# Shaping a minibinder against a polyketide cyclase

An aspartate on a short stretch of helix marked the binding site on this target, a polyketide cyclase from Bacteroidota. Beside its negative charge lay a largely hydrophobic patch of valine, isoleucine and phenylalanine side chains. The starting binder was a helical protein of 85 residues.

Target sequence: MSSLKEKIDTLNSMIQQGAVLDAFEKFYAENVTMQENEDAPTVGKANNRVNEEAFVGGIVEFRKADIKNVIVSDNLTVVEWDFDFTHKDWGVRNYTQIAIQRWNDEGLIVNEKFYYNH

Starting binder: MKKKALKELRKAFKEYRKNGVEGLVELNKAFIEYVKAIGLNKDPFTYAFQYQAQTVVKADDPEEALKESQKRRKKFIEKFIKENE

Modelled complex:
């Protein structure tokens, strides 16, 4: 049985391999909510899949996905990222992102919240 | 170094076909290592994102999703290898 540390390490490794959609399918619950800053959250895996596919499909160039810090406590993980990419709809993005995941007892993410300023 | 990375990619794909989703992490790792080894113009992440965009299938019907994903990954990887020989 893999620990939460092992799960978040695998998730992060997949992201660093550019395997974002595979990571999404593997680790996210069907009822997941995902939220950018203080915007209204997107509810449900199907709705969030649309956003993830749009993100991945719009990448013009992806230059950096560095992990600065990983914190694991109980059912919570916090990851500090350093990203650099160009997206067809958003332009150049070079920024630090805090990603906070809350996990259920089945080892799936039920809530993820991103904090960043770019 | 290209030849070794290509051999490892083909091996990882063979294992993925045999093991299904349990082989995905190693397949994805082998792909990006091959991209690094062949030295393309763009960052390896860029090609990994293209790979993901064309090959990942939603999991509402896991058996059908696996079959379709394996088909898409085979097609993508074989085309990618051919284009960069």

All structures and binding outcomes described here were predicted by computer rather than measured.

## Around the aspartate and the hydrophobic patch

Trial 1 made the change A65Y in binder helix 4, where Ala65 had no lasting contact with the target. If adopted, it was predicted to leave the current lead, at this point the starting design, the better binder. The variant could not be placed reliably on the target, and the contacts did not explain the loss.

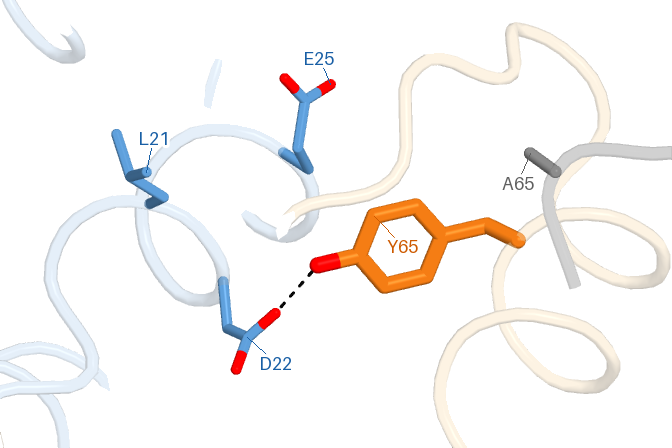
A65Y near target Leu21, Asp22 and Glu25, with the old side chain gray, the new one orange and target residues blue. Throughout, dashed lines are the polar contacts of just the one model drawn; the description keeps to bonds found in a majority of the models.

Trial 2, F49V, changed a helix 3 residue that rested on target Gly18, Val20, Phe55, Val56, Ile59 and Phe62. Relative to the current lead, the variant was expected to bind worse. No dependable complex emerged, probably because valine was too short to span the patch that the ring had covered.

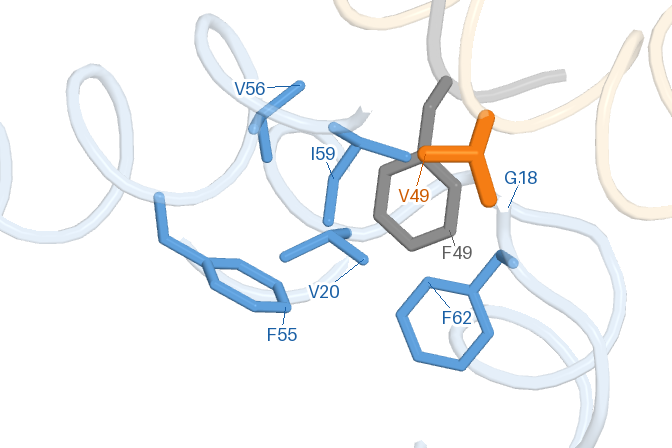
F49V among target Val20, Phe55, Ile59 and Phe62.

Trial 3 combined L24T+Q52Y+V56S. Binder Leu24 grazed target Asp22, and binder Val56 lay against target Leu21. Binder Gln52 hydrogen-bonded to the target backbone at Val20, Leu21 and Asp22, and to the Asp22 side chain. The prediction flagged a possible affinity loss. The binding mode became uncertain; losing the glutamine's bonds was a plausible cause, although no change was isolated.

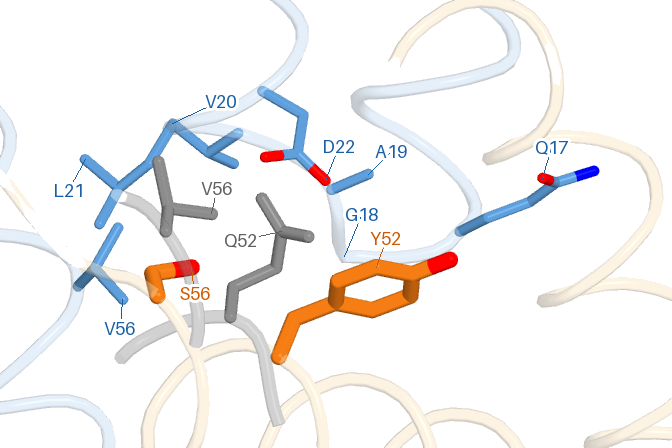
Q52Y+V56S beside target Val20, Leu21 and Asp22.

Trial 4, F45T+F49Y+Q52Y, altered the ring on the patch, the same glutamine, and binder Phe45, which touched target Gln16, Phe62, Lys64 and Ala65. Its computed affinity came out behind that of the current lead. Without a trustworthy structure, the loss could not be divided among the changes.

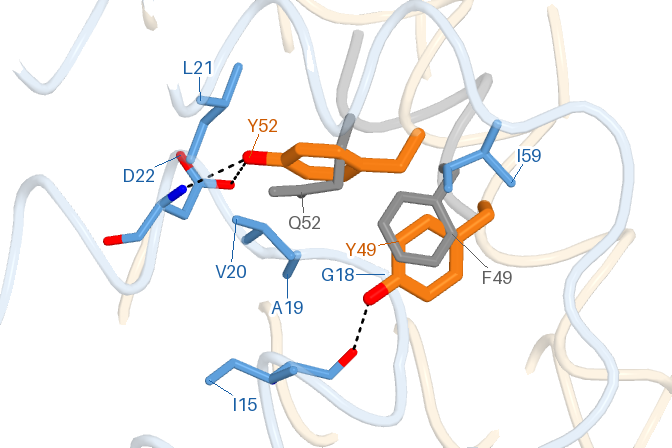
F49Y+Q52Y with target Ile15, Val20, Asp22 and Ile59.

Trial 5, R73P, replaced the helix 4 arginine that formed a salt bridge with target Asp22. In short, it pushed predicted binding downward. No clear binding mode remained. Proline cannot pair with a carboxylate and tends to break helices, and either property could have been responsible.

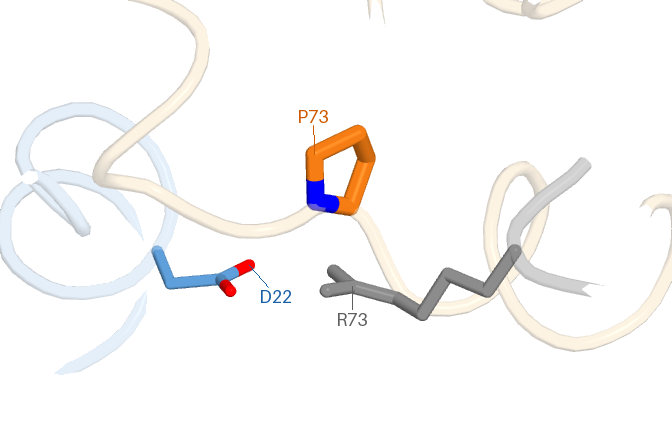
R73P near target Asp22, with the variant overlaid on the earlier design's pose.

## The binder loop and the face of helix 3

Trial 6 introduced D43N in the binder loop, where Asp43 lay against target Arg63. With this change, the current lead was predicted to be outperformed, and Asn43 was carried forward. It only brushed target Phe62 and Arg63, while binder Phe45 lost touch with target Lys64 and Ala65. These contacts did not explain the gain, though removing a negative charge near target Glu61 may have helped.

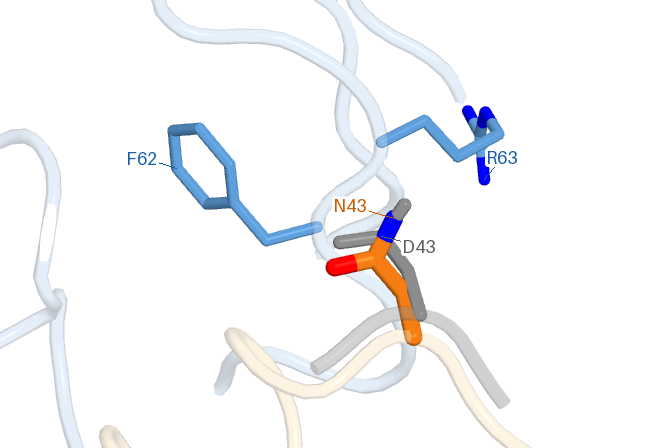
D43N beside target Phe62 and Arg63.

Trial 7 tested V21I+F45T+F49Y. Binder Val21, in helix 2, made no regular contact; Phe45 now touched target Gln16, Gln17 and Phe62; and Phe49 covered the patch. Relative to the current lead, the variant was expected to bind better, and all three changes were kept. Ile21 still had no steady partner, Thr45 touched only target Phe62, Tyr49 retained the ring's contacts, and binder Thr46 gained contact with target Glu61. A smaller neighbor may have accommodated the tyrosine, but this trial could credit no single change.

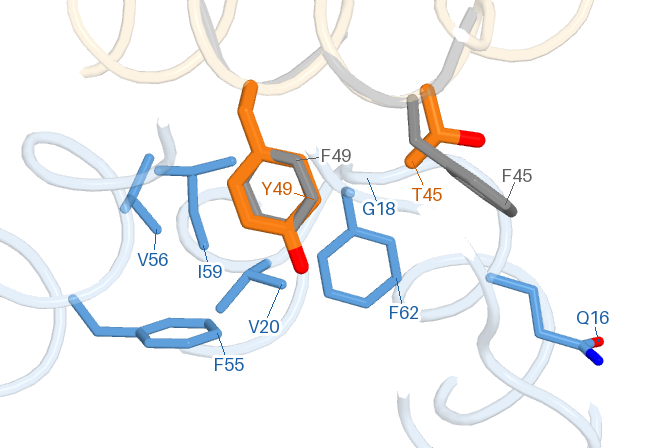
F45T+F49Y with target Gln16, Val20, Phe55 and Phe62.

Trial 8 applied Q52Y alone, replacing the amide bonded to target Val20, Leu21 and Asp22. The prediction flagged a large affinity loss. The variant found no convincing position on the target. A glutamine amide can both donate and accept hydrogen bonds within a small space, a geometry that a bulky phenol probably could not reproduce.

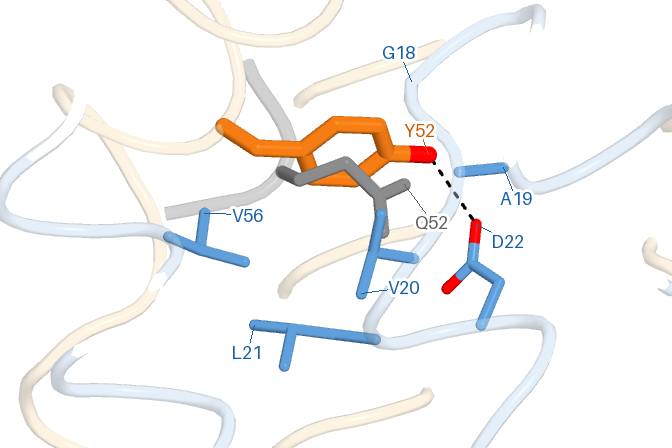
Q52Y against target Ala19, Val20, Leu21 and Asp22.

Trial 9 made N28H+N43D+Y49F. Binder Asn28 touched target Ala19 and hydrogen-bonded to Asp22, while binder Asn43 rested on target Phe62 and Tyr49 on the patch. Modelled affinity came out behind the current lead's. His28 bonded to the target Gln17 backbone instead of Asp22, Asp43 skimmed target Phe62 and Arg63, and Phe49 kept the ring's contacts. The restored charge at position 43 was one suspect, consistent with trial 6.

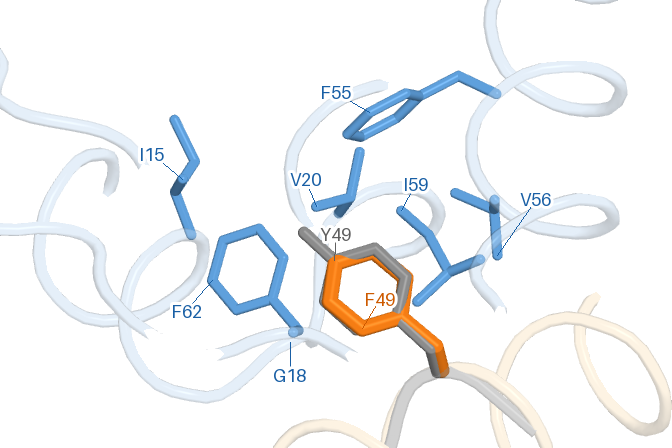
Y49F among target Ile15, Val20, Phe55 and Phe62.

Trial 10, N43V, changed only the loop residue resting on target Phe62. In essence, it drove predicted binding sharply downward. No reliable complex was obtained. Because asparagine had also surpassed aspartate, the loop seemed to prefer a neutral amide, and valine's branching may have strained its backbone.

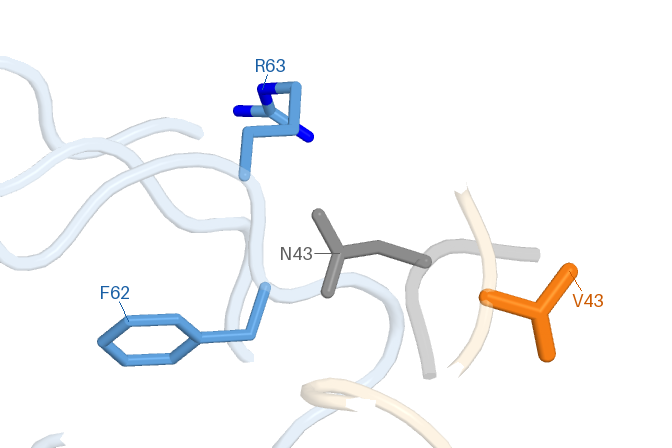
N43V beside target Phe62 and Arg63.

Trial 11 combined K42N+Q52R+R73Y. Binder Lys42 lightly touched target Val60, while Gln52 and Arg73 both engaged target Asp22. If these changes went ahead, the current lead was predicted to remain by far the better binder. The complex was poorly defined, perhaps because the aspartate had lost its glutamine and arginine partners together.

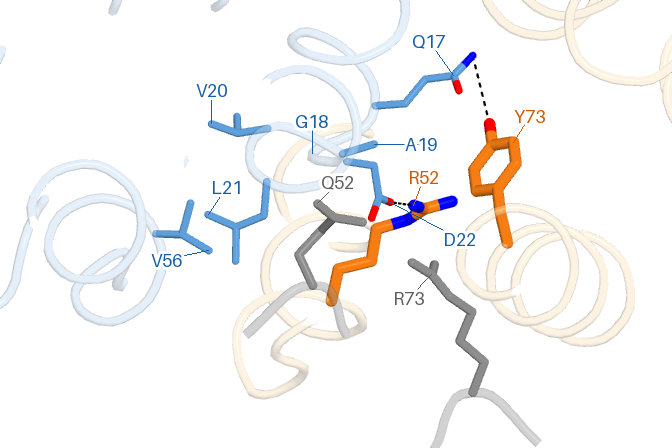
Q52R+R73Y around target Val20, Leu21 and Asp22.

Trial 12, T45F, restored the original ring where binder Thr45 touched target Phe62. Relative to the current lead, it was expected to bind far worse. Its placement was uncertain. Phenylalanine had been tolerated beside binder Phe49, so it may have crowded Tyr49; this single reversal showed that threonine mattered in the newer background.

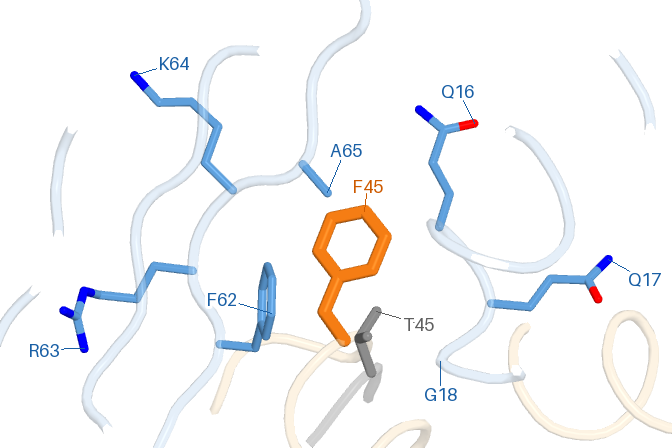
T45F near target Gln16, Phe62, Lys64 and Ala65.

Trial 13, A48L, enlarged a helix 3 residue that sat against target Gly18. The prediction flagged a possible affinity loss. Leu48 reached target Gln17, Gly18 and Ala19, but binder Asn28 lost its contact with Ala19. The added bulk apparently disturbed an already close fit.

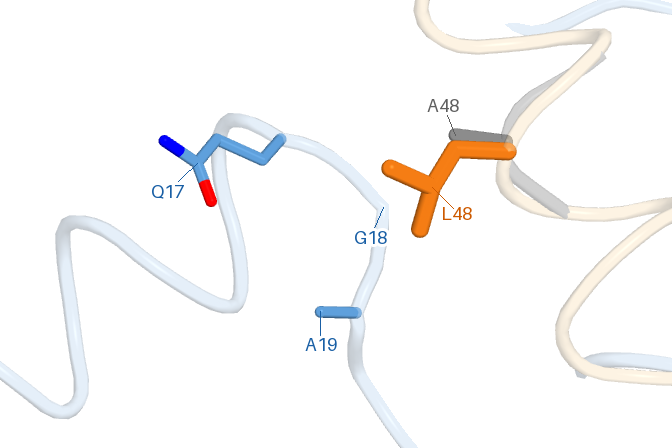
A48L against target Gln17, Gly18 and Ala19.

Trial 14, N43D+Y49N+Q52H, changed the loop contact with target Phe62, the ring on the patch and the glutamine at target Asp22. Its computed affinity fell far behind the current lead's. No credible binding mode survived, plausibly because hydrophobic packing and hydrogen bonding were disrupted at once.

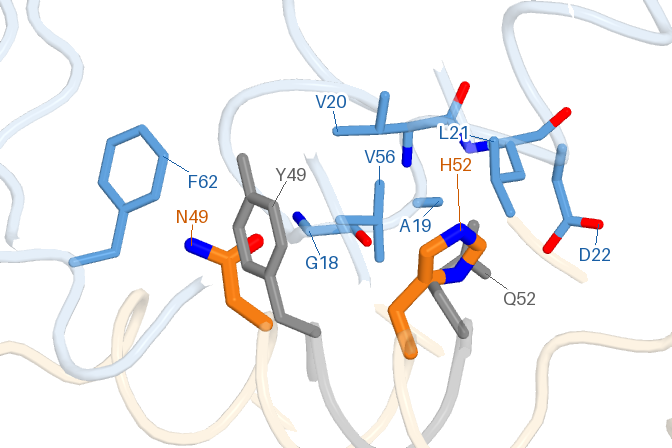
Y49N+Q52H with target Val20, Asp22, Val56 and Phe62.

## Helices 2 and 3 across the site

Trial 15 tested E22D+L24E+Y49R. Binder Glu22 grazed target Lys26, Leu24 lay against target Asp22, and Tyr49 covered the patch. Overall, the set pushed predicted binding steeply downward. The model gave no dependable structure. A carboxylate beside the aspartate and a positive charge on the hydrophobic patch could each have contributed.

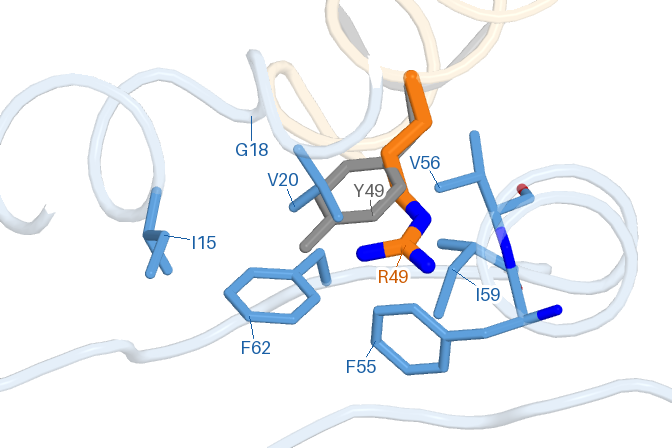
Y49R near target Val20, Phe55, Ile59 and Phe62, with the variant overlaid on the earlier design's pose.

Trial 16 made Q52R alone, at the glutamine bonded to target Asp22 and the adjacent backbone. If adopted, it was predicted to leave the current lead much the stronger binder. The variant had no well-defined placement. Although arginine complements an aspartate in charge, it was probably too long to recreate the backbone bonds, and its side chain cannot act as an acceptor.

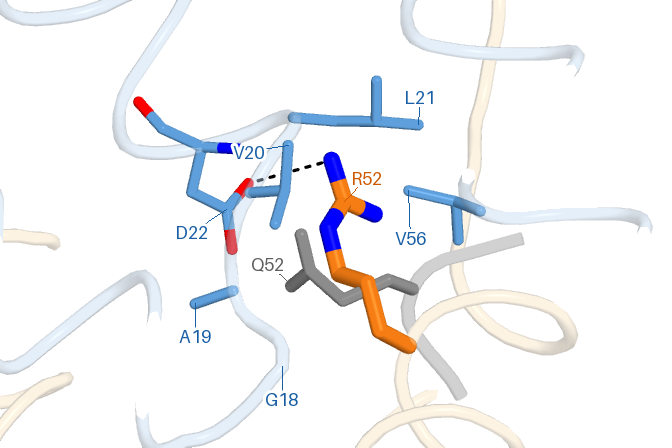
Q52R against target Val20, Leu21 and Asp22.

Trial 17, Y51M, changed a helix 3 residue with no persistent target contact. Relative to the current lead, the variant was expected to bind far better, and it was kept. Met51 made no steady contact either. However, binder Ile21 now met target Met14, Asp22 and Lys26, while binder Asn28 released target Ala19 and Asp22, and binder Ala48 left target Gly18. The flexible methionine may have let the binder's helices repack, changing how helix 2 met the target.

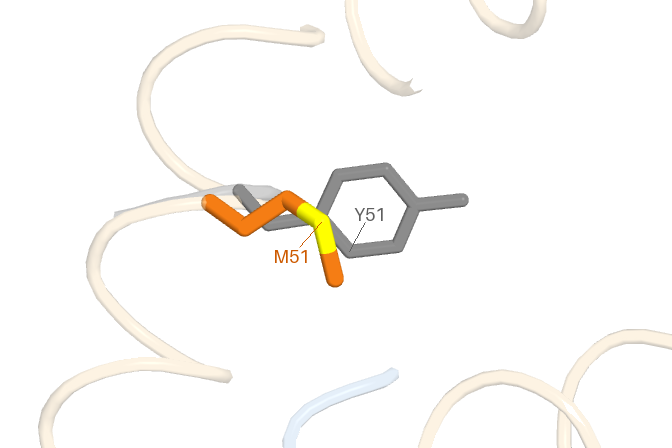
Y51M, with no target residue near enough to be drawn.

## The interface as a whole

The best design carried V21I+D43N+F45T+F49Y+Y51M and was predicted to bind far better than the starting protein.

Final binder: MKKKALKELRKAFKEYRKNGIEGLVELNKAFIEYVKAIGLNKNPTTYAYQMQAQTVVKADDPEEALKESQKRRKKFIEKFIKENE

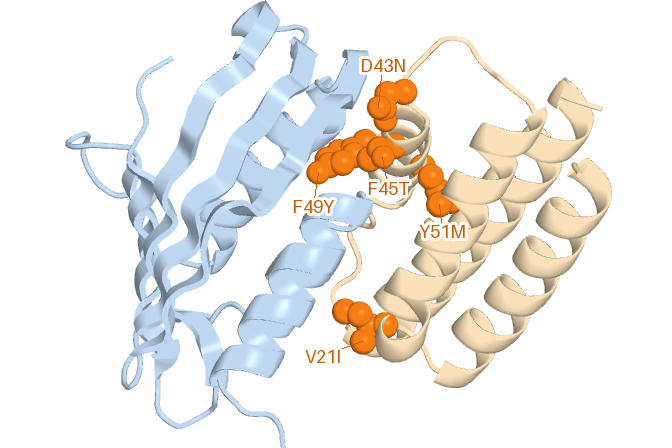
The final complex, with the target pale blue, the binder pale orange and side chains that differ from the start as orange spheres.

The predictions favored a binder that paired a precise polar contact with broad aromatic packing. Glutamine at binder position 52 supplied the polar contact, bonding in the final model to target Asp22 and the backbone of Val20 and Leu21, while binder Arg73 added a salt bridge to that aspartate. Position 49 called for an aromatic ring. Both phenylalanine and tyrosine covered the patch, and the final Tyr49 also bonded to the target Ile15 backbone, although its advantage was never tested alone.

Near target Phe62, the models preferred a neutral asparagine at binder position 43 and, alongside Tyr49, a small threonine at 45. Alanine suited position 48 better than leucine. Methionine was favored over tyrosine at 51, apparently through an indirect effect on helix 2, whose Ile21, Leu24 and Val25 lay against the target.

The predictions argued against replacing binder Gln52, even with a complementary charge; against small or charged residues at 49; and against aspartate or valine at 43, added bulk at 45, 48 or 65, and proline at 73.